The site poses a problem of shape as much as of charge. It is a mostly helical patch on a bacterial glutaredoxin domain-containing protein, where small alanines lie beside a bulky tryptophan, leucines and a valine, with polar and charged groups among them. A binder, here a nanobody, has to cover this uneven, partly greasy surface while leaving its polar atoms with partners or with water.

Target sequence: MTLFTKDDCVRCARLKRQFNLAAMEVRVEVLDDTNSSALAHLAWHSLVEVARKNLPVLVLDDSSTEADFGRIEHLLTRRAIQYGVVFRPPSPRPGCESGQCRMN

Starting nanobody: QVQLQESGGGLVQPGGSLRLSCAASGSPISRYAGGWYRQPPGKQREWVATIDRKLGTLYADSVKGRFAISRDNAKNTVYLQMNDLKPEDTAVYYCNAVYDLEQSWGQGTQVTVSS

Folding the sequences together gives this model.
Amino acid sequence: MTLFTKDDCVRCARLKRQFNLAAMEVRVEVLDDTNSSALAHLAWHSLVEVARKNLPVLVLDDSSTEADFGRIEHLLTRRAIQYGVVFRPPSPRPGCESGQCRMN
Amino acid sequence: QVQLQESGGGLVQPGGSLRLSCAASGSPISRYAGGWYRQPPGKQREWVATIDRKLGTLYADSVKGRFAISRDNAKNTVYLQMNDLKPEDTAVYYCNAVYDLEQSWGQGTQVTVSS
Repeated sequence: MTLFTKDDCVRCARLKRQFNLAAMEVRVEVLDDTNSSALAHLAWHSLVEVARKNLPVLVLDDSSTEADFGRIEHLLTRRAIQYGVVFRPPSPRPGCESGQCRMN
Repeated sequence: QVQLQESGGGLVQPGGSLRLSCAASGSPISRYAGGWYRQPPGKQREWVATIDRKLGTLYADSVKGRFAISRDNAKNTVYLQMNDLKPEDTAVYYCNAVYDLEQSWGQGTQVTVSS
């Protein structure tokens, strides 16, 4: 499993704080012009156009991809549970405590 | 194992054009992402352009709008069209091919832009 990120990505930093990605066997790749291996790995997955528009991008163990942040968070939560790794769940927004923000 | 050989380098005046070719052998280039890198005199190798297997392209800001990366899987070749060349484009240009985390490199071709 690989997470493509950038240094100036607020959502990427949030995931790194929520999850011990290394303990979950998630490879973190930082995209910048000086990191030729990360750019090359992104291109092998055919994610150039996706990553131009949106980061972070998750590549699953089956090489399928996810670019939706909420789905990435969900997939990483499941992986943390599978690996027995403690994680910080996302803080619900104030309007979600009433049960009106269901997982669907 | 894929083997790469660059060609098409040379001496050109500012404003001129060159087309670099990267011929692959030993494996189909269609299995790989393609890339071009350059090493200016006295500087570290820097990324120039990338083409993925679905023809998505990405360029360094310094070459955007002047350079075009392409591939021809039938000819087993990756190209770099360089237009409006400037003295700062002077470098050894390297082709690269990527399979998962593995990178293969050519030997390089010299491009010199001088009046």

Every structure and outcome below comes from computer modelling, and none from a laboratory measurement. Residues are numbered sequentially along each chain, not by an antibody scheme. All changes are made in the nanobody, and each mutant is built on and compared with the current lead, the best design up to that point.

## Mutant 1: Leu101 to Met

Changing Leu101 to Met in CDR3 is predicted to be damaging. In the starting design, the leucine rests against the target's Arg27 and His41. Methionine is also hydrophobic but is longer and more flexible, so it may fill that space less firmly. The mutant cannot be placed reliably on the target, which leaves this explanation untested.

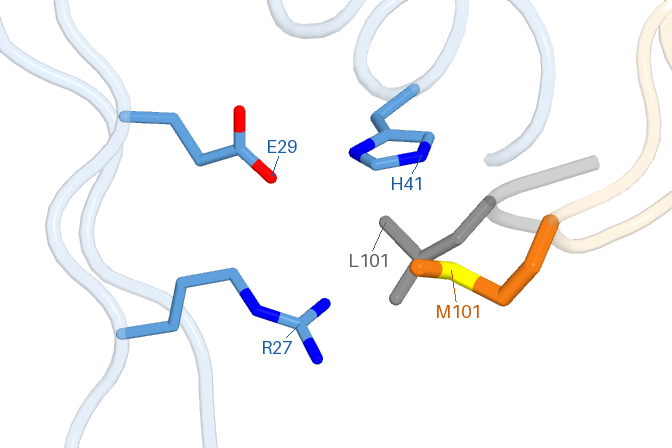
Leu101 to Met near the target's Arg27, Glu29 and His41, with the old side chain in gray, the new one in orange and target residues in blue. In every panel, a dashed line is a polar contact in that particular model; the text goes by what most predictions agree on, which may be fewer bonds.

## Mutant 2: Asp100 to Val

Asp100 to Val, also in CDR3, is predicted to be severely damaging. The aspartate hydrogen-bonds to the target's His41 and lies against its Trp44. Valine cannot make that side-chain bond, and its early branch may crowd the loop. No dependable binding mode emerges.

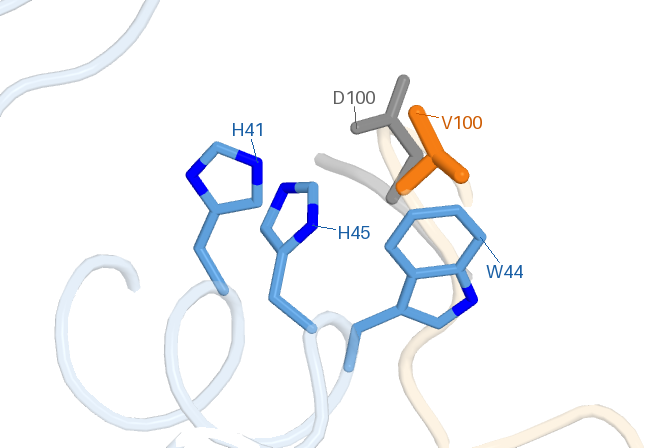
Asp100 to Val, overlaid on the current lead's pose, with the target's His41, Trp44 and His45.

## Mutant 3: Lys54 to Thr, Asp100 to Ala

Together, Lys54 to Thr and Asp100 to Ala are predicted to be damaging. Lys54 in CDR2 reaches the target's Ser46, which a short threonine may miss, while alanine removes the carboxylate that pairs with the target's His41. The resulting complex is uncertain, and the loss cannot be assigned to either change.

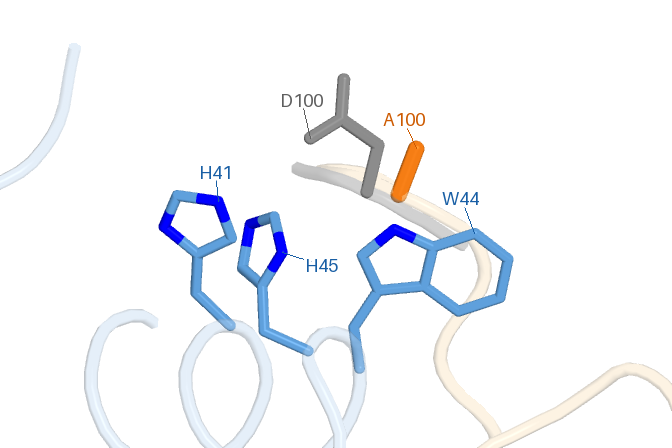
Asp100 to Ala beside the target's His41, Trp44 and His45.

## Mutant 4: Asp52 to Asn

Although it barely alters size, Asp52 to Asn in CDR2 is predicted to be highly damaging. The aspartate sits against the target's Ala43, Ser46 and Val48. Asparagine removes the charge and swaps a hydrogen-bond acceptor for a donor, and the model no longer settles on a complex. The carboxylate itself therefore seems to matter.

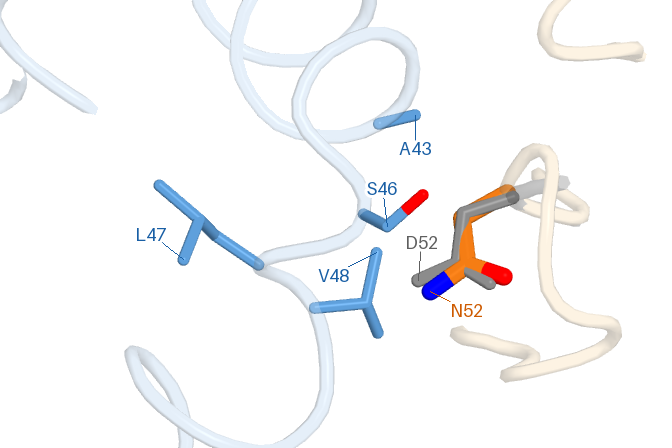
Asp52 to Asn, overlaid on the current lead's pose, with the target's Ala43, Ser46, Leu47 and Val48.

## Mutant 5: Ala33 to Leu

In CDR1, Ala33 to Leu is predicted to be strongly damaging. The alanine's methyl group fits against the target's Ala43 and Trp44. With leucine there is no trustworthy placement, probably because the two surfaces are already too close to admit three more carbons.

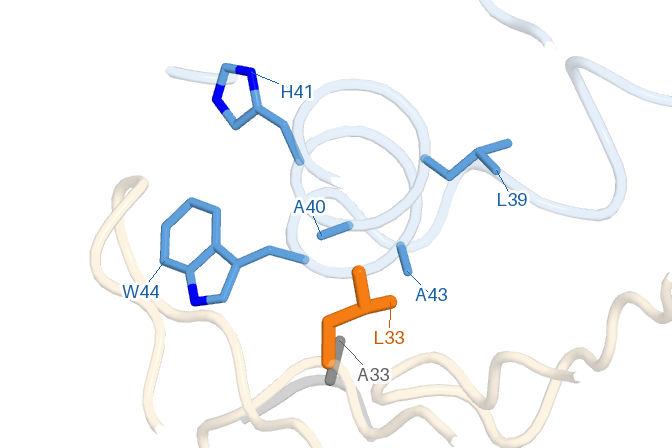
Ala33 to Leu, overlaid on the current lead's pose, with target residues including Ala40, Ala43 and Trp44.

## Mutant 6: Thr57 to Asp

The CDR2 change Thr57 to Asp is predicted to be very damaging. Thr57 forms a backbone hydrogen bond to the target's Arg52. An acid might seem a natural partner for arginine, yet the mutant finds no convincing fit. One possibility is that the side chain faces the target's nonpolar Val48, where a charge would be poorly accommodated.

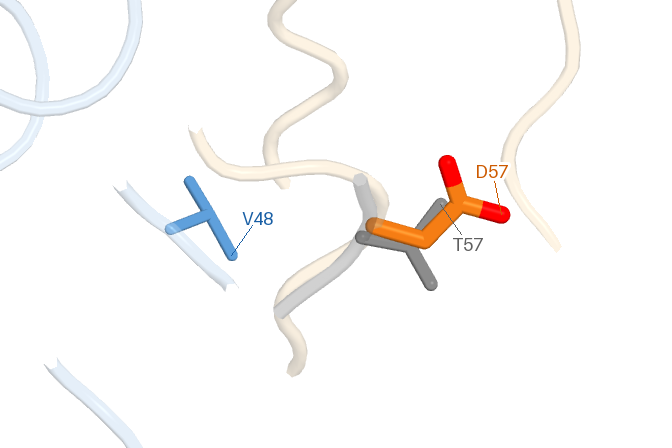
Thr57 to Asp, overlaid on the current lead's pose, with the target's Val48.

## Mutant 7: Lys54 to Gln

On its own, Lys54 to Gln is predicted to be severely damaging. The lysine lies along the target's Ser46, whereas the glutamine mutant has no reliable position on the target. Lysine's reach or positive charge may be needed, though this modest contact does not explain so large a loss.

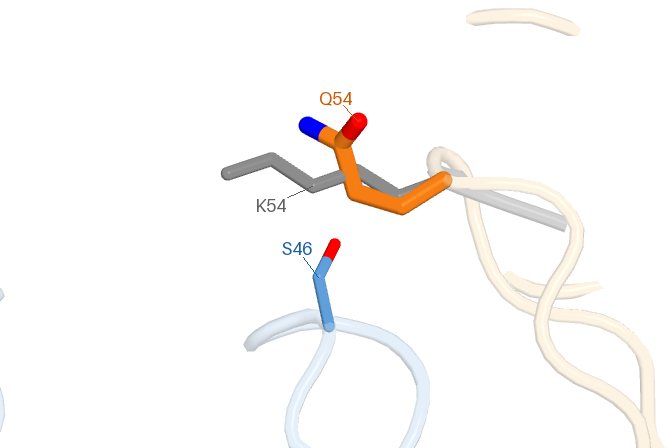
Lys54 to Gln, overlaid on the current lead's pose, with the target's Ser46.

## Mutant 8: Val98 to Leu, Tyr99 to Asp

Combining Val98 to Leu with Tyr99 to Asp in CDR3 is predicted to be highly damaging. Val98 meets the target's Ala40, and Tyr99 covers its Trp44. Leucine could crowd the first contact, and a short, charged aspartate offers little to the tryptophan ring. The binding mode becomes unclear, and either change could be responsible.

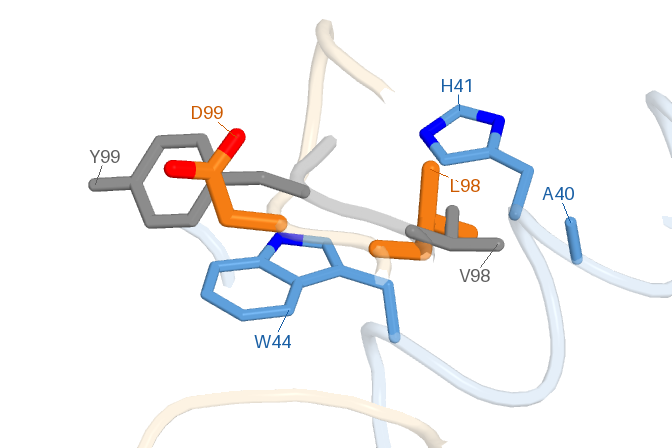
Val98 to Leu and Tyr99 to Asp with the target's Ala40, His41 and Trp44.

## Mutant 9: Tyr99 to Leu

Tyr99 to Leu is predicted to be damaging. Leucine still touches the target's Trp44, so the contact survives but is apparently poorer. A compact, branched side chain may cover the flat indole less well than tyrosine does, suggesting that hydrophobicity alone is not enough.

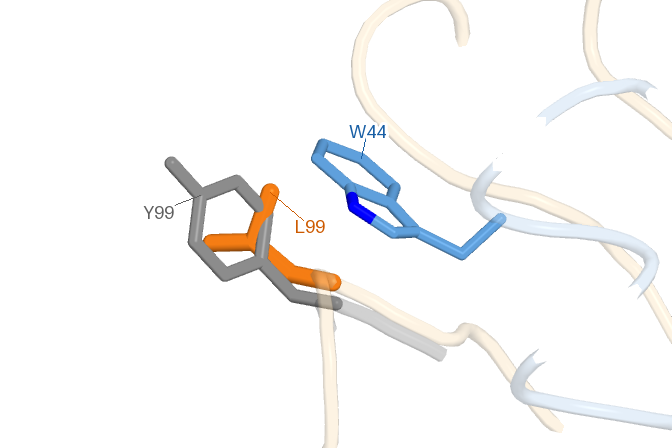
Tyr99 to Leu beside the target's Trp44.

## Mutant 10: Thr57 to Ala

The change Thr57 to Ala is predicted to be advantageous, and this mutant becomes the current lead. The backbone hydrogen bond to the target's Arg52 remains, showing that it does not need threonine's hydroxyl. No new contact accounts for the gain, but a smaller side chain may let CDR2 sit more comfortably beside the target's Val48.

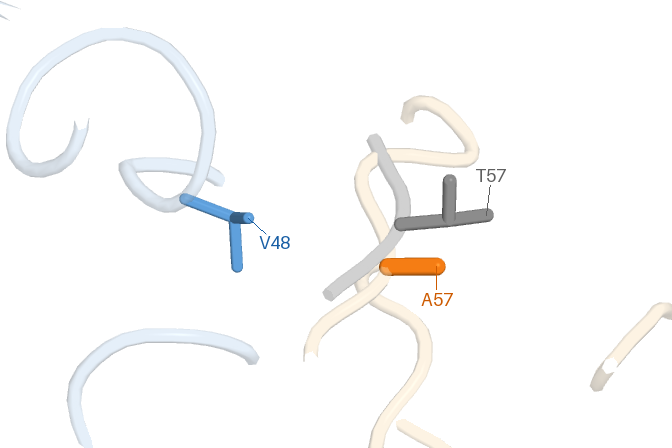
Thr57 to Ala beside the target's Val48.

## Mutant 11: Ala57 to Leu, Tyr99 to Arg

Ala57 to Leu paired with Tyr99 to Arg is predicted to be strongly damaging. Leucine adds bulk where the nanobody's backbone bonds to the target's Arg52, and arginine replaces the ring lying against the target's Trp44. No credible complex results, and the two effects cannot be separated.

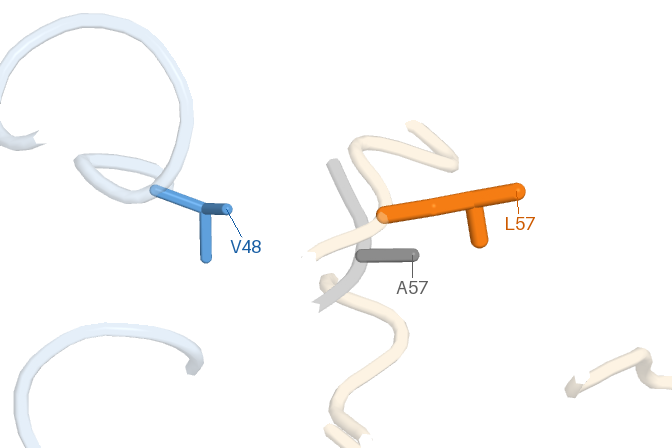
Ala57 to Leu beside the target's Val48.

## Mutant 12: Leu55 to Gly

In CDR2, Leu55 to Gly is predicted to be advantageous and joins Ala57 in the current lead. Neither residue keeps a consistent contact with the target, so the benefit is presumably indirect. Glycine can adopt backbone angles that are difficult for leucine, which may help the loop present its neighbouring residues.

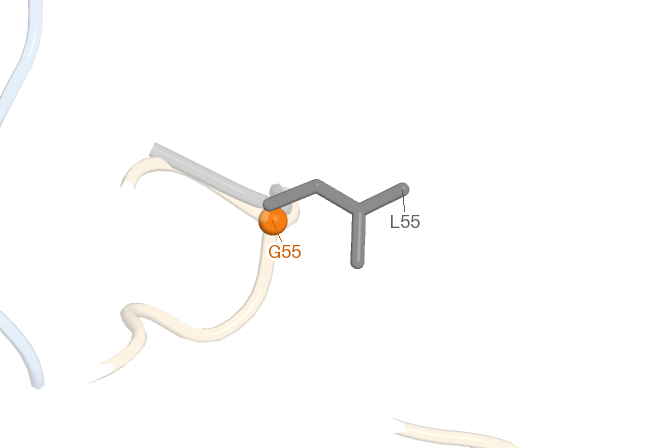
Leu55 to Gly, with no target residue near enough to be drawn.

## Mutant 13: Thr50 to Tyr, Leu101 to Gln

Made together, Thr50 to Tyr and Leu101 to Gln are predicted to be advantageous, and both are carried forward. Thr50 in CDR2 only grazes the target's Leu39, Ala40 and Ala43, whereas tyrosine lies firmly against all three. Gln101 gives up the leucine's contact with the target's His41 and just brushes its Arg27.

The interface also shifts elsewhere. The nanobody's Asp61 gains a backbone hydrogen bond to the target's Asp33. Its Arg31 loses a backbone hydrogen bond to the target's Trp44, its Ala33 loses contact with that same tryptophan, and its Trp47 leaves the target's Ser36. A ring filling the space above small alanines is an appealing explanation for the gain, but neither change is tested alone.

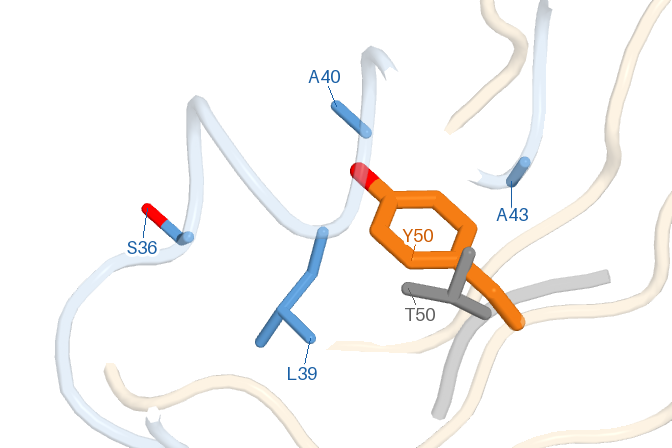
Thr50 to Tyr with the target's Ser36, Leu39, Ala40 and Ala43.

## Mutant 14: Asp52 to Tyr

Asp52 to Tyr is predicted to be very damaging. In the current lead, the aspartate nestles among the target's Ala43, Ser46 and Val48 and also hydrogen-bonds to the Val48 backbone. Tyrosine yields no well-defined complex. Taken with the asparagine mutant, this suggests a snug site suited to a small, charged hydrogen-bond acceptor.

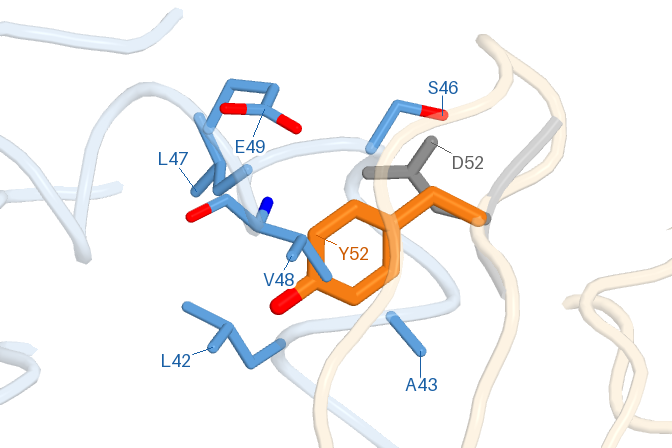
Asp52 to Tyr, overlaid on the current lead's pose, with target residues including Ala43, Ser46 and Val48.

## Mutant 15: Ala33 to Ser, Tyr99 to Asp

The pair Ala33 to Ser and Tyr99 to Asp is predicted to be severely damaging. Serine brings a hydroxyl to a nonpolar contact with the target's Ala43, and aspartate removes the ring that covers the target's Trp44. The model cannot place this mutant with any certainty. Both mutants containing Asp99 fare badly, but each carries a second change, so its role remains unproven.

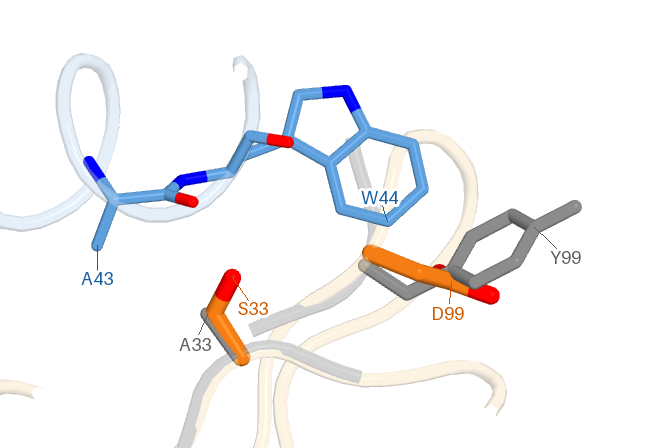
Ala33 to Ser and Tyr99 to Asp, overlaid on the current lead's pose, with the target's Ala43 and Trp44.

## Mutant 16: Ala57 to Ile

Ala57 to Ile is predicted to be highly damaging. The backbone hydrogen bond to the target's Arg52 gives way to glancing contacts with its Val48, Glu49 and Arg52. The nanobody's Asp52 and Asp61 also lose their hydrogen bonds to the target's Val48 and Asp33, respectively. Its Gln103 comes to rest on the target's Ala40, without making up the loss. Isoleucine probably wedges CDR2 away, consistent with alanine faring best of the residues tried here.

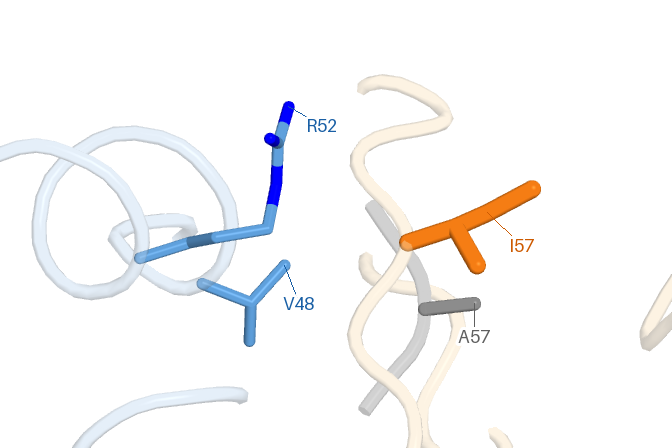
Ala57 to Ile with the target's Val48 and Arg52.

## Mutant 17: Gly56 to Leu

Gly56 to Leu in CDR2 is predicted to be strongly damaging. Glycine only skims the target's Val48 and Glu49, while leucine presses on Glu49, and the nanobody's Gln101 picks up a contact with the target's His41. However, the hydrogen bond from the nanobody's Asp52 to the target's Val48 backbone disappears. The added side chain seems to distort or displace the loop, costing more than the new contacts return.

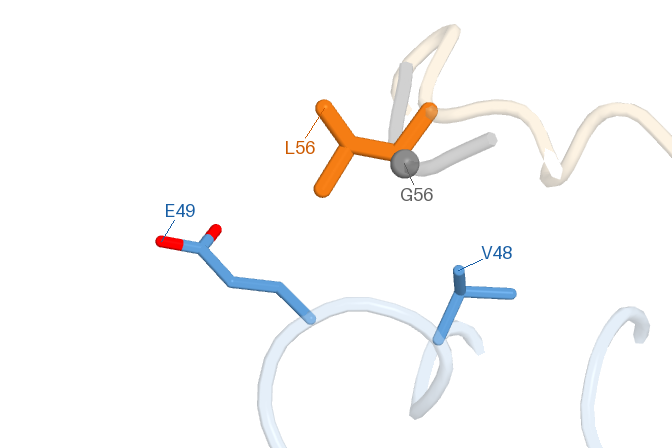
Gly56 to Leu with the target's Val48 and Glu49.

## Mutant 18: Tyr99 to Lys

Tyr99 to Lys is predicted to be tolerated, with about the same outcome as the current lead, which keeps its tyrosine. Lysine maintains the contact with the target's Trp44. Its long chain can lie across an indole, and its positive charge may interact favorably with the ring. An aromatic residue thus appears unnecessary, although the leucine comparison comes from an earlier lead.

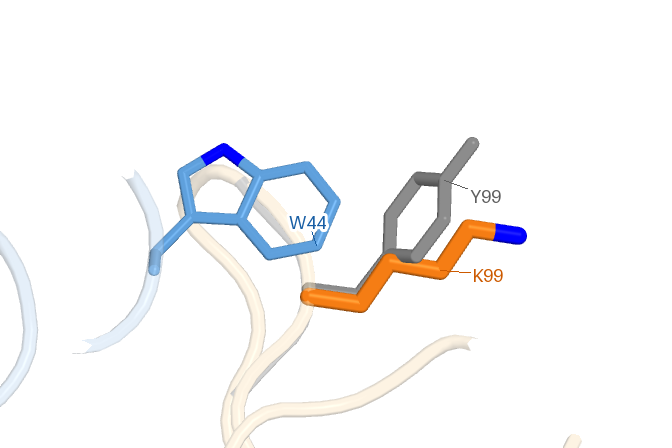
Tyr99 to Lys beside the target's Trp44.

## The resulting design

The best design overall is mutant 13, which carries Thr50 to Tyr, Leu55 to Gly, Thr57 to Ala and Leu101 to Gln. It is predicted to be far better than the starting nanobody, and its interface is modelled with confidence.

Final nanobody: QVQLQESGGGLVQPGGSLRLSCAASGSPISRYAGGWYRQPPGKQREWVAYIDRKGGALYADSVKGRFAISRDNAKNTVYLQMNDLKPEDTAVYYCNAVYDQEQSWGQGTQVTVSS

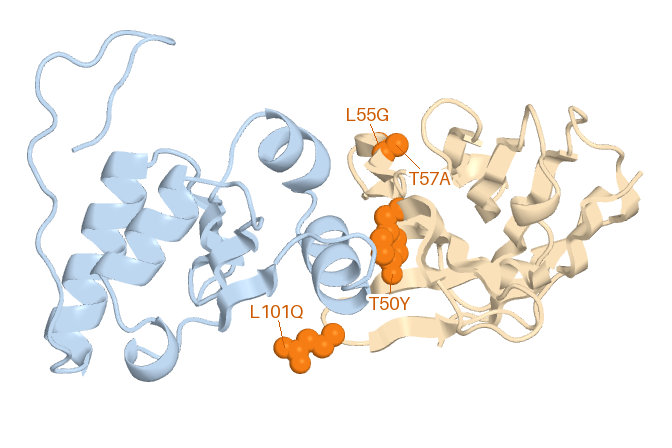
The whole final complex, with the target in pale blue, the nanobody in pale orange and the side chains that differ from the start as orange spheres.

## What this target wants

The predictions favor a closely fitting CDR2. Its key side chain is Asp52, a small carboxylate that hydrogen-bonds to the target's Val48 backbone. Nearby, they favor Lys54 against the target's Ser46, glycines at 55 and 56, and a small Ala57 that preserves the backbone bond to the target's Arg52.

The target's Leu39, Ala40 and Ala43 accept a broad ring from the nanobody's Tyr50, favored in combination with Gln101, flanked by the compact Ala33 and Val98. The target's Trp44 is held by the nanobody's Arg53, Asp100 and residue 99, where tyrosine or lysine appears suitable. Arg53 and the framework contacts from Tyr37, Trp47 and Asp61 are never varied, so their preferences are unknown.

The predictions argue against bulk at nanobody positions 33, 56 and 57, an acid at 57, leucine at 99, and replacing Asp52, Lys54 or Asp100. They favor large side chains only where there is room, and small ones where the two backbones need to approach each other.